The target is a bacterial DUF5666 domain-containing protein.

Target sequence: MPICDRKRLWRACAFLTVALALASSVSATTYLPVTFRELVNQAEVIFVGDVVDVRPYTLRTRTGTLVKTRVTFRVDDAVYGTSSLVEVFDFLGGEAEGYGLAVEGMPKFAVGDREVVFAHRKASINPIVGFTQGVLRVRRDSGGVDRVFTLEGISLLRPESIGSPTSGLRMAPESSMTLSDFRSRIVMALAEARKR

Starting nanobody, numbered sequentially along the chain: QWQLVESGGGLVQAGGSLRLSCTASGRTFSGDYMGWYRQTAGNEREWVAFITSLGRTFYADSVKGRFTISRDNAKNTVYLQMNSLKPEDTAVYYCARFRIDIFSPTPNIYWGQGTPVTVSS

The two are predicted to dock like this:
């Protein structure tokens, strides 16, 4: 056997194994940024609501047991696509009855959260437009004014900052858009989308 | 047939109390969410209180500390205890039932016929 055949073969196999491991370690859960206009245009339902229930459950299928999480909102302000006083969405993943399913990129909800929601009507995996980008947290500032943040807690200075990497700066809550102003921008964007 | 019947409304002096009841006929509502809403003439219905199937309660800011929602699943009845009533609480009060099926994410909403409450100064 030639002088480089075994060592080169092992180095080539190790390199191929490392390359394959690196390829398999690349996350497939990266999602594309969405613009504010895309959120408005893709959403079938837009509302402001409070999370009143977060209930993981199991579902038996032919291929095994799935875990889903049902999130129930009391609708405070039905902006578009709904006249309902309660909205219910199911998300893939969660923990229930000893089963667990973690799905990267799913929004997390807690009872008592207040949010602006951009959603699809029919979805069994993730009903939120743009994965987590279509859910914005509402928090009251020290002056009693409702302000808008990303789920990650980043101040929303303007709607165009949604999905932008440069929107990652954290600011005092009083610098975020008011909920009232954000709502007005949604209504304006809806009117533009419907003009054709 | 699904019916919700509200009772307990009436005329009361400011600072007084009333207890509203909402009873469902037919099937049990033990798995349903329940709420109270109110409406004055010329206005949209306003949310007052909400109770989940497991008994967690939520209140509008205008009634927190004065109103209490509760449920008795054995009697298919939800209650609204209204204390320290003010003239601005004058409205027709409606019971709402939200049936949420684990296999159907769109809730069905059932309304009662309403019970009037008048709070005089």

All structures and binding effects here are computed rather than measured, and may be mistaken.

## Candidate 1

Does the R56K variant bind more tightly or more loosely than the starting design?

More tightly, by prediction, so it becomes the incumbent. In the binder's CDR2, Arg56 rests against target Val111, whereas lysine keeps the positive charge and only grazes it. That lighter contact does not explain the gain.

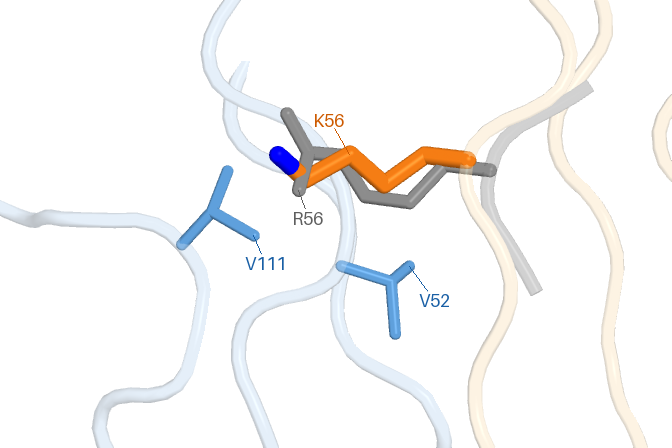
R56K beside target Val52 and Val111, with the old side chain gray, the new one orange and target residues blue. In every panel, a dashed line is a polar contact in that particular model; the text follows the consensus of the predictions, so the two can differ.

## Candidate 2

Is the Y33E variant a weaker or stronger partner for the target?

Far weaker, the prediction says, and it is dropped. Tyr33 in CDR1 lies against target Asp53 and Thr72 and hydrogen-bonds to Asp53. The variant cannot be placed reliably, plausibly because it removes the ring and brings a negative charge toward another.

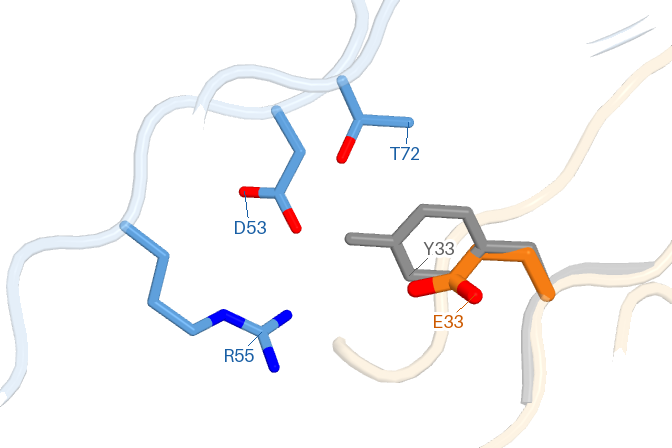
Y33E laid onto the incumbent's pose, with target Asp53, Arg55 and Thr72.

## Candidate 3

Does the P105W variant gain or lose affinity?

Neither: predicted affinity is about the same, and proline stays. Pro105 in CDR3 brushes target Glu87, Val88 and Arg121. Tryptophan leans on Arg121 and forms a backbone-to-backbone hydrogen bond with Val88, while binder Thr106 and Ile109 gain contacts with target Glu87 and Ser84, respectively. Extra contacts need not improve a design.

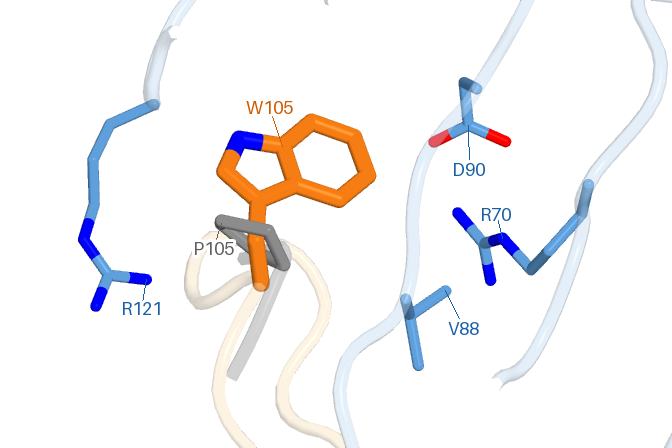
P105W with target Arg70, Val88, Asp90 and Arg121.

## Candidate 4

How do D101L and T106Y together alter recognition of the target?

Predicted recognition worsens sharply, so neither is kept. In CDR3, Asp101 only skims target Arg70, and Thr106 skims target Ser84, Glu87 and Arg121. The variant has no dependable pose, and these light contacts do not reveal which substitution is responsible.

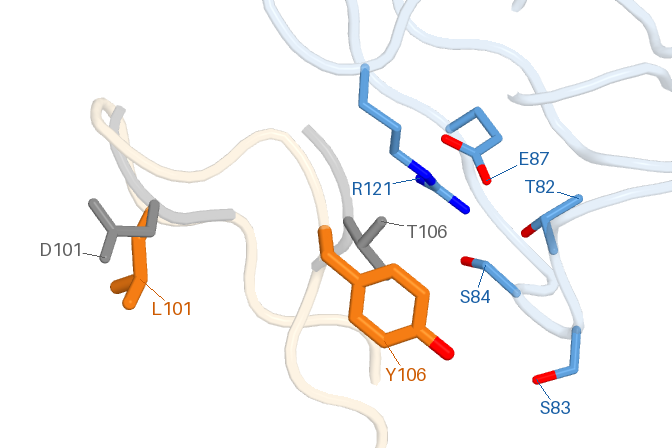
T106Y and D101L with target Ser84, Glu87 and Arg121.

## Candidate 5

With S53D and F58V, does the binder hold the target more tightly or more loosely?

More loosely, as modelled, and the incumbent stands. In CDR2, Ser53 hydrogen-bonds to target Arg55, and Phe58 covers target Val52 and Val111. The variant's placement is uncertain. A smaller side chain at 58 may cover those valines poorly, but the two effects cannot be separated.

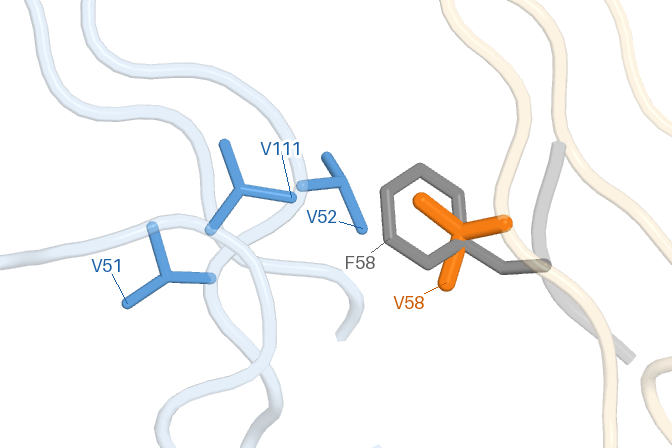
F58V with target Val51, Val52 and Val111.

## Candidate 6

Do T52N and L54V make a weaker or stronger partner?

Stronger, it appears from the prediction, and both CDR2 substitutions carry forward. Binder Thr52 scarcely reaches target Val52, whereas Asn52 hydrogen-bonds to its backbone. Binder Leu54 lies against target Arg55, but Val54 has no stable contact. The new bond may outweigh the lost packing, though neither substitution is tested alone.

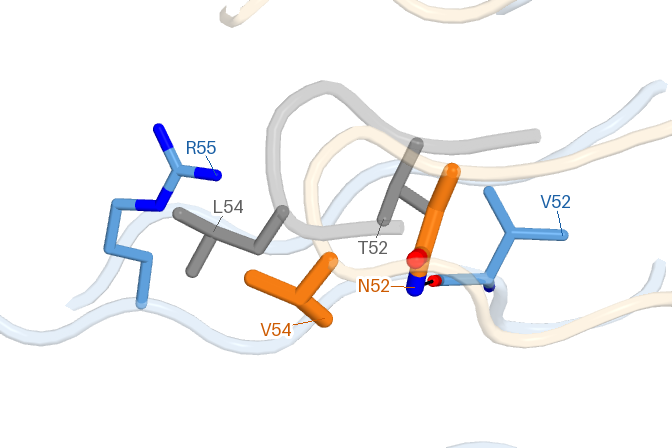
T52N and L54V with target Val52 and Arg55.

## Candidate 7

Is affinity gained or lost with D101W?

Much predicted affinity is lost, so aspartate stays. This CDR3 position now hydrogen-bonds through its backbone to target Arg70 with either side chain, so the contacts leave the loss unexplained. Since D101L also belongs to a losing candidate, a small or negatively charged residue may suit the loop.

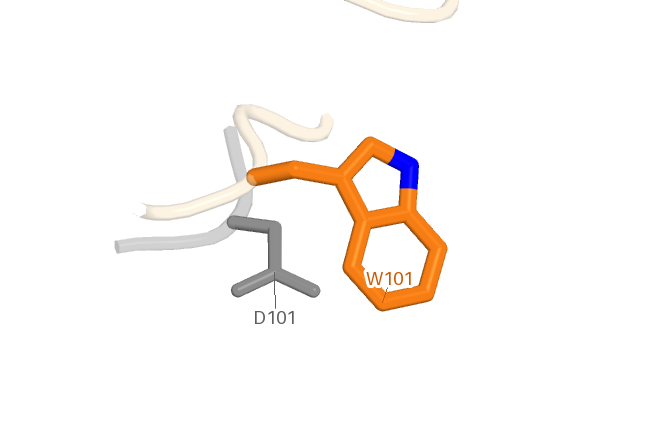
D101W, with no target residue close enough to be drawn.

## Candidate 8

How does Y33Q change the way the binder recognises the target?

Computed recognition worsens, and tyrosine remains. Glutamine still touches target Asp53 and Thr72, but hydrogen-bonds only to Thr72, where tyrosine now bonds to both. Binder Ser53 switches its hydrogen bond from target Arg55 to Asp53, and binder Ile102 leaves target Tyr57. A neutral amide seems only a partial replacement for the ring and hydroxyl.

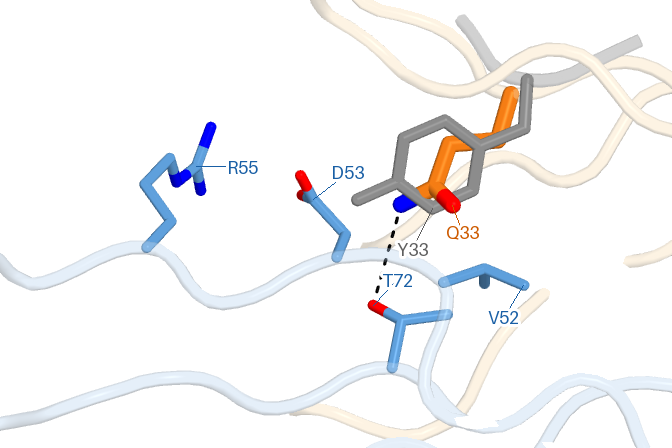
Y33Q with target Val52, Asp53, Arg55 and Thr72.

## Candidate 9

Would you expect the P107V variant to bind more tightly or more loosely than the incumbent?

It is predicted to bind more tightly, and takes over. Pro107 in CDR3 sits against target Val86, while valine reaches both Val86 and Val88. Broader hydrophobic coverage of this strand probably helps, even though binder Ile102 loses its contact with target Tyr57.

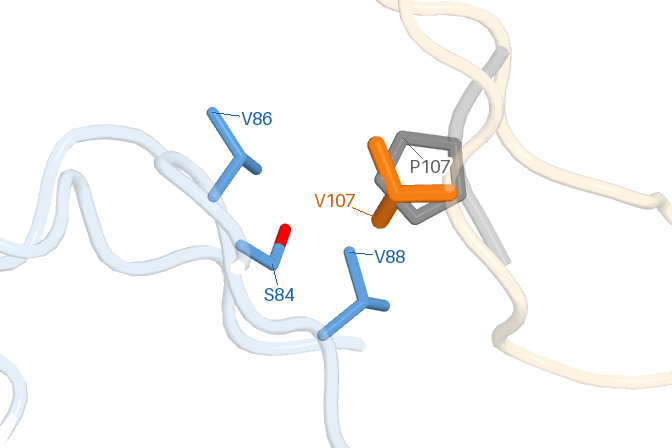
P107V with target Ser84, Val86 and Val88.

## Candidate 10

Is the binder a weaker or stronger partner with Y33T and N52K?

Much weaker, by prediction, and both are discarded. Binder Tyr33 contacts and hydrogen-bonds to target Asp53 and Thr72, while binder Asn52 bonds to the backbone of target Val52. No trustworthy pose emerges for the variant, perhaps because neighbouring anchors are disturbed together.

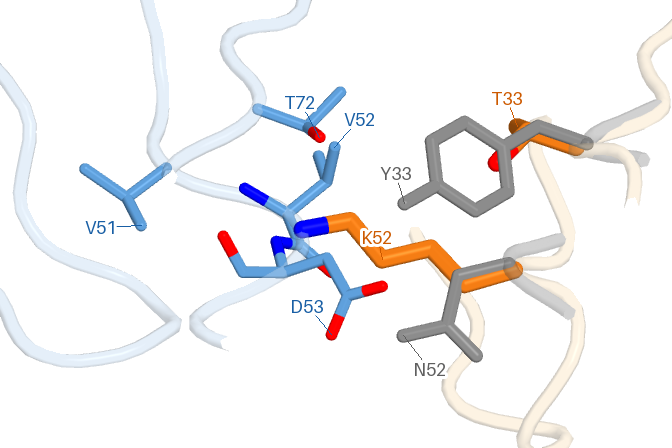
Y33T and N52K laid onto the incumbent's pose, with target Val52, Asp53 and Thr72.

## Candidate 11

Does the I109E variant gain or lose affinity?

Neither: computed affinity is essentially unchanged, and the incumbent stays. Ile109 in CDR3 nestles against target Leu85, whereas glutamate hydrogen-bonds to that residue's backbone. Binder Ile100 also loses contact with target Arg70. The gains and losses appear to cancel.

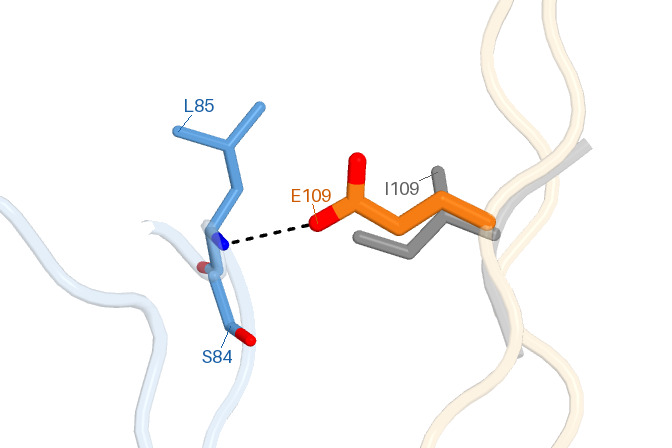
I109E with target Ser84 and Leu85.

## Candidate 12

How does pairing I102P with I109E alter recognition?

Predicted recognition improves, and both join the incumbent. Binder Glu109 again trades packing for a bond to the backbone of target Leu85. In CDR3, Pro102 only grazes target Arg70, as isoleucine does, but Ser104 gains a backbone hydrogen bond to that arginine. Binder Tyr33 also gains contact with target Val52.

Since I109E alone makes little difference, proline probably contributes, perhaps by shaping the loop. Whether it needs Glu109 is untested.

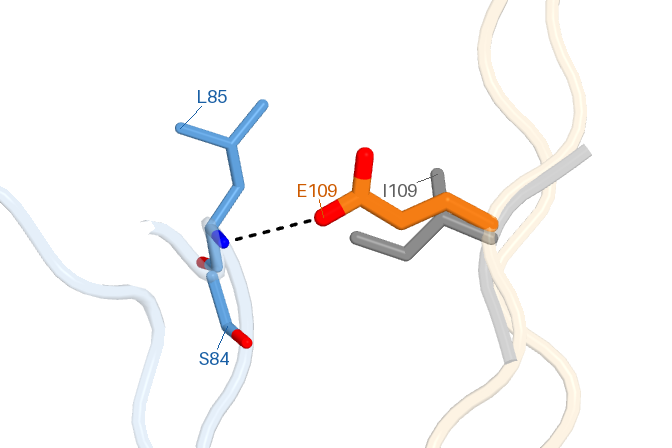
I109E beside target Ser84 and Leu85.

## Candidate 13

Do P102M and V107T make binding tighter or looser?

Looser, as modelled, so neither is retained. Binder Met102, like proline, hardly meets target Arg70, and the bond from binder Ser104 to that arginine disappears. Binder Thr107 keeps contact with target Val86 and bonds to its backbone, but gives up Val88. A more flexible loop, reduced hydrophobic coverage or both could be responsible.

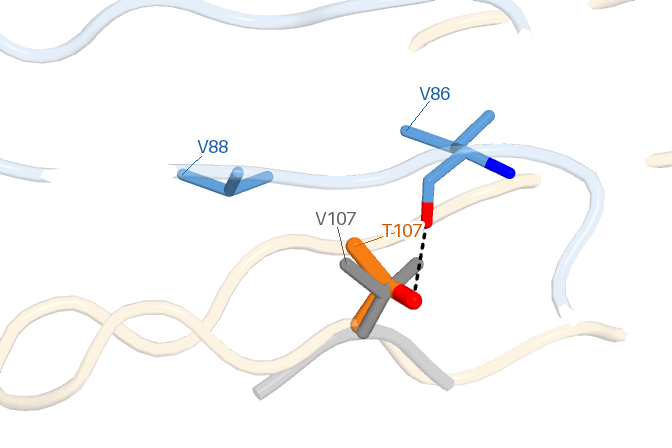
V107T with target Val86 and Val88.

## Candidate 14

On the present incumbent, does Y33E make a weaker or stronger partner?

Far weaker, the prediction indicates, and tyrosine is kept. Binder Tyr33 fits against target Val52, Asp53 and Thr72, hydrogen-bonding to the latter two. Glutamate instead puts its negative charge near Asp53, and the pose shifts. Repulsion could explain why it costs more than neutral glutamine.

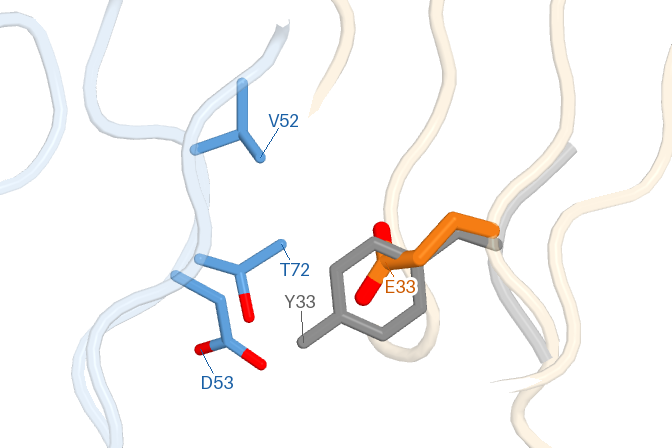
Y33E with target Val52, Asp53 and Thr72.

## Candidate 15

Does the binder gain or lose affinity with I100N and S104D?

It loses predicted affinity heavily, and the pair is rejected. In CDR3, Ile100 lies against target Arg70 and Val88, and Ser104 makes its backbone bond to Arg70. The variant cannot be positioned with confidence. Losing hydrophobic contact at 100 is one possible cause, but S104D may contribute too.

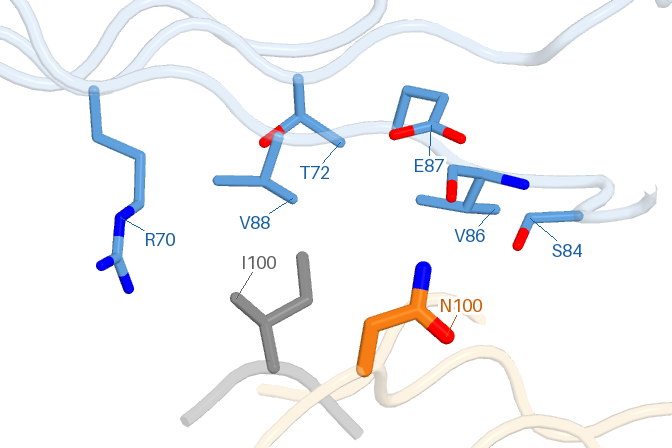
I100N laid onto the incumbent's pose, with target Arg70, Thr72, Val86 and Val88.

## Candidate 16

What do F50E and S104H do to recognition?

Modelled recognition becomes far worse, leaving the incumbent in place. Phe50 in CDR2 spans target Val52, Arg74 and Val86, while binder Ser104 bonds to target Arg70. The variant has no convincing pose. A charge beside those valines is probably costly, although the histidine's share is unknown.

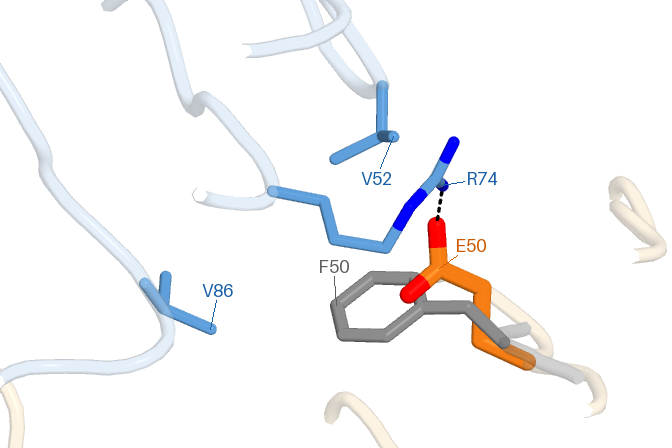
F50E with target Val52, Arg74 and Val86.

## Candidate 17

Does the N52Y variant bind more tightly or more loosely than the incumbent?

Far more loosely, by prediction, so asparagine stays. Binder Asn52 hydrogen-bonds to the backbone of target Val52, and with tyrosine the arrangement becomes uncertain. Large side chains may not fit here, which would also agree with the loss in the candidate containing N52K.

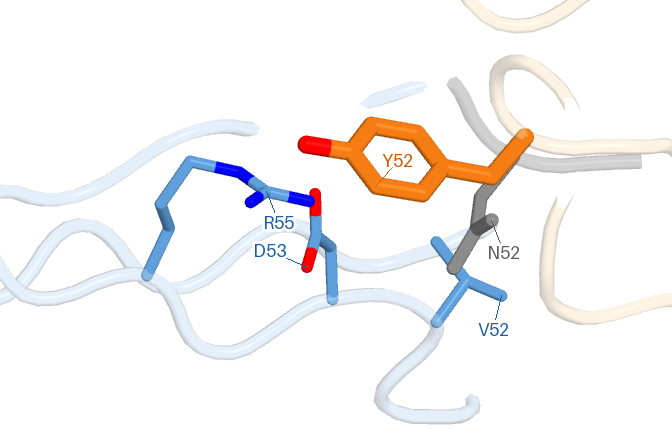
N52Y laid onto the incumbent's pose, with target Val52, Asp53 and Arg55.

## What the target wants

The best design carries R56K, T52N, L54V, P107V, I102P and I109E. It is predicted to bind far better than the start, with a confidently modelled interface.

Final sequence: QWQLVESGGGLVQAGGSLRLSCTASGRTFSGDYMGWYRQTAGNEREWVAFINSVGKTFYADSVKGRFTISRDNAKNTVYLQMNSLKPEDTAVYYCARFRIDPFSPTVNEYWGQGTPVTVSS

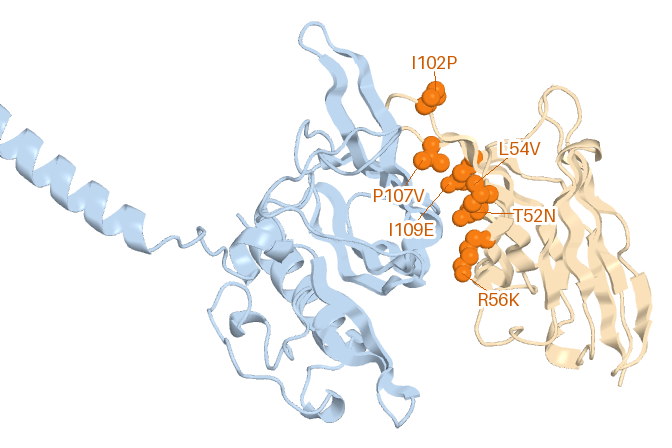
The whole final complex, with the target pale blue, the binder pale orange and side chains that differ from the start as orange spheres.

The predictions favor hydrophobic cover for the target's exposed valines and leucine. Binder Phe50, Phe98, Ile100, Pro105 and Val107 cover the strand bearing target Val86 and Val88, and binder Phe58 covers target Val52 and Val111. From the framework, Tyr37 and Trp111 meet target Leu85, Trp47 meets target Arg74, and Asp61 forms a salt bridge with target Arg140. Of these positions, only 107 shows an isolated gain, and the framework contacts and Phe98 are untested.

They also favor well-placed polar groups: binder Tyr33 against target Asp53 and Thr72, a compact Asn52 reaching the target's backbone, and a CDR3 whose backbone at Asp101 and Ser104 engages target Arg70. In the binder, lysine is preferred to arginine at 56, and Pro102 with Glu109 is favored as a pair.

The clearest things to avoid in the binder are a negative charge at 33, loss of that tyrosine, and bulky aromatics at 52 or 101. Paired substitutions also suggest caution about making 50, 100 or 107 polar, or shrinking 58.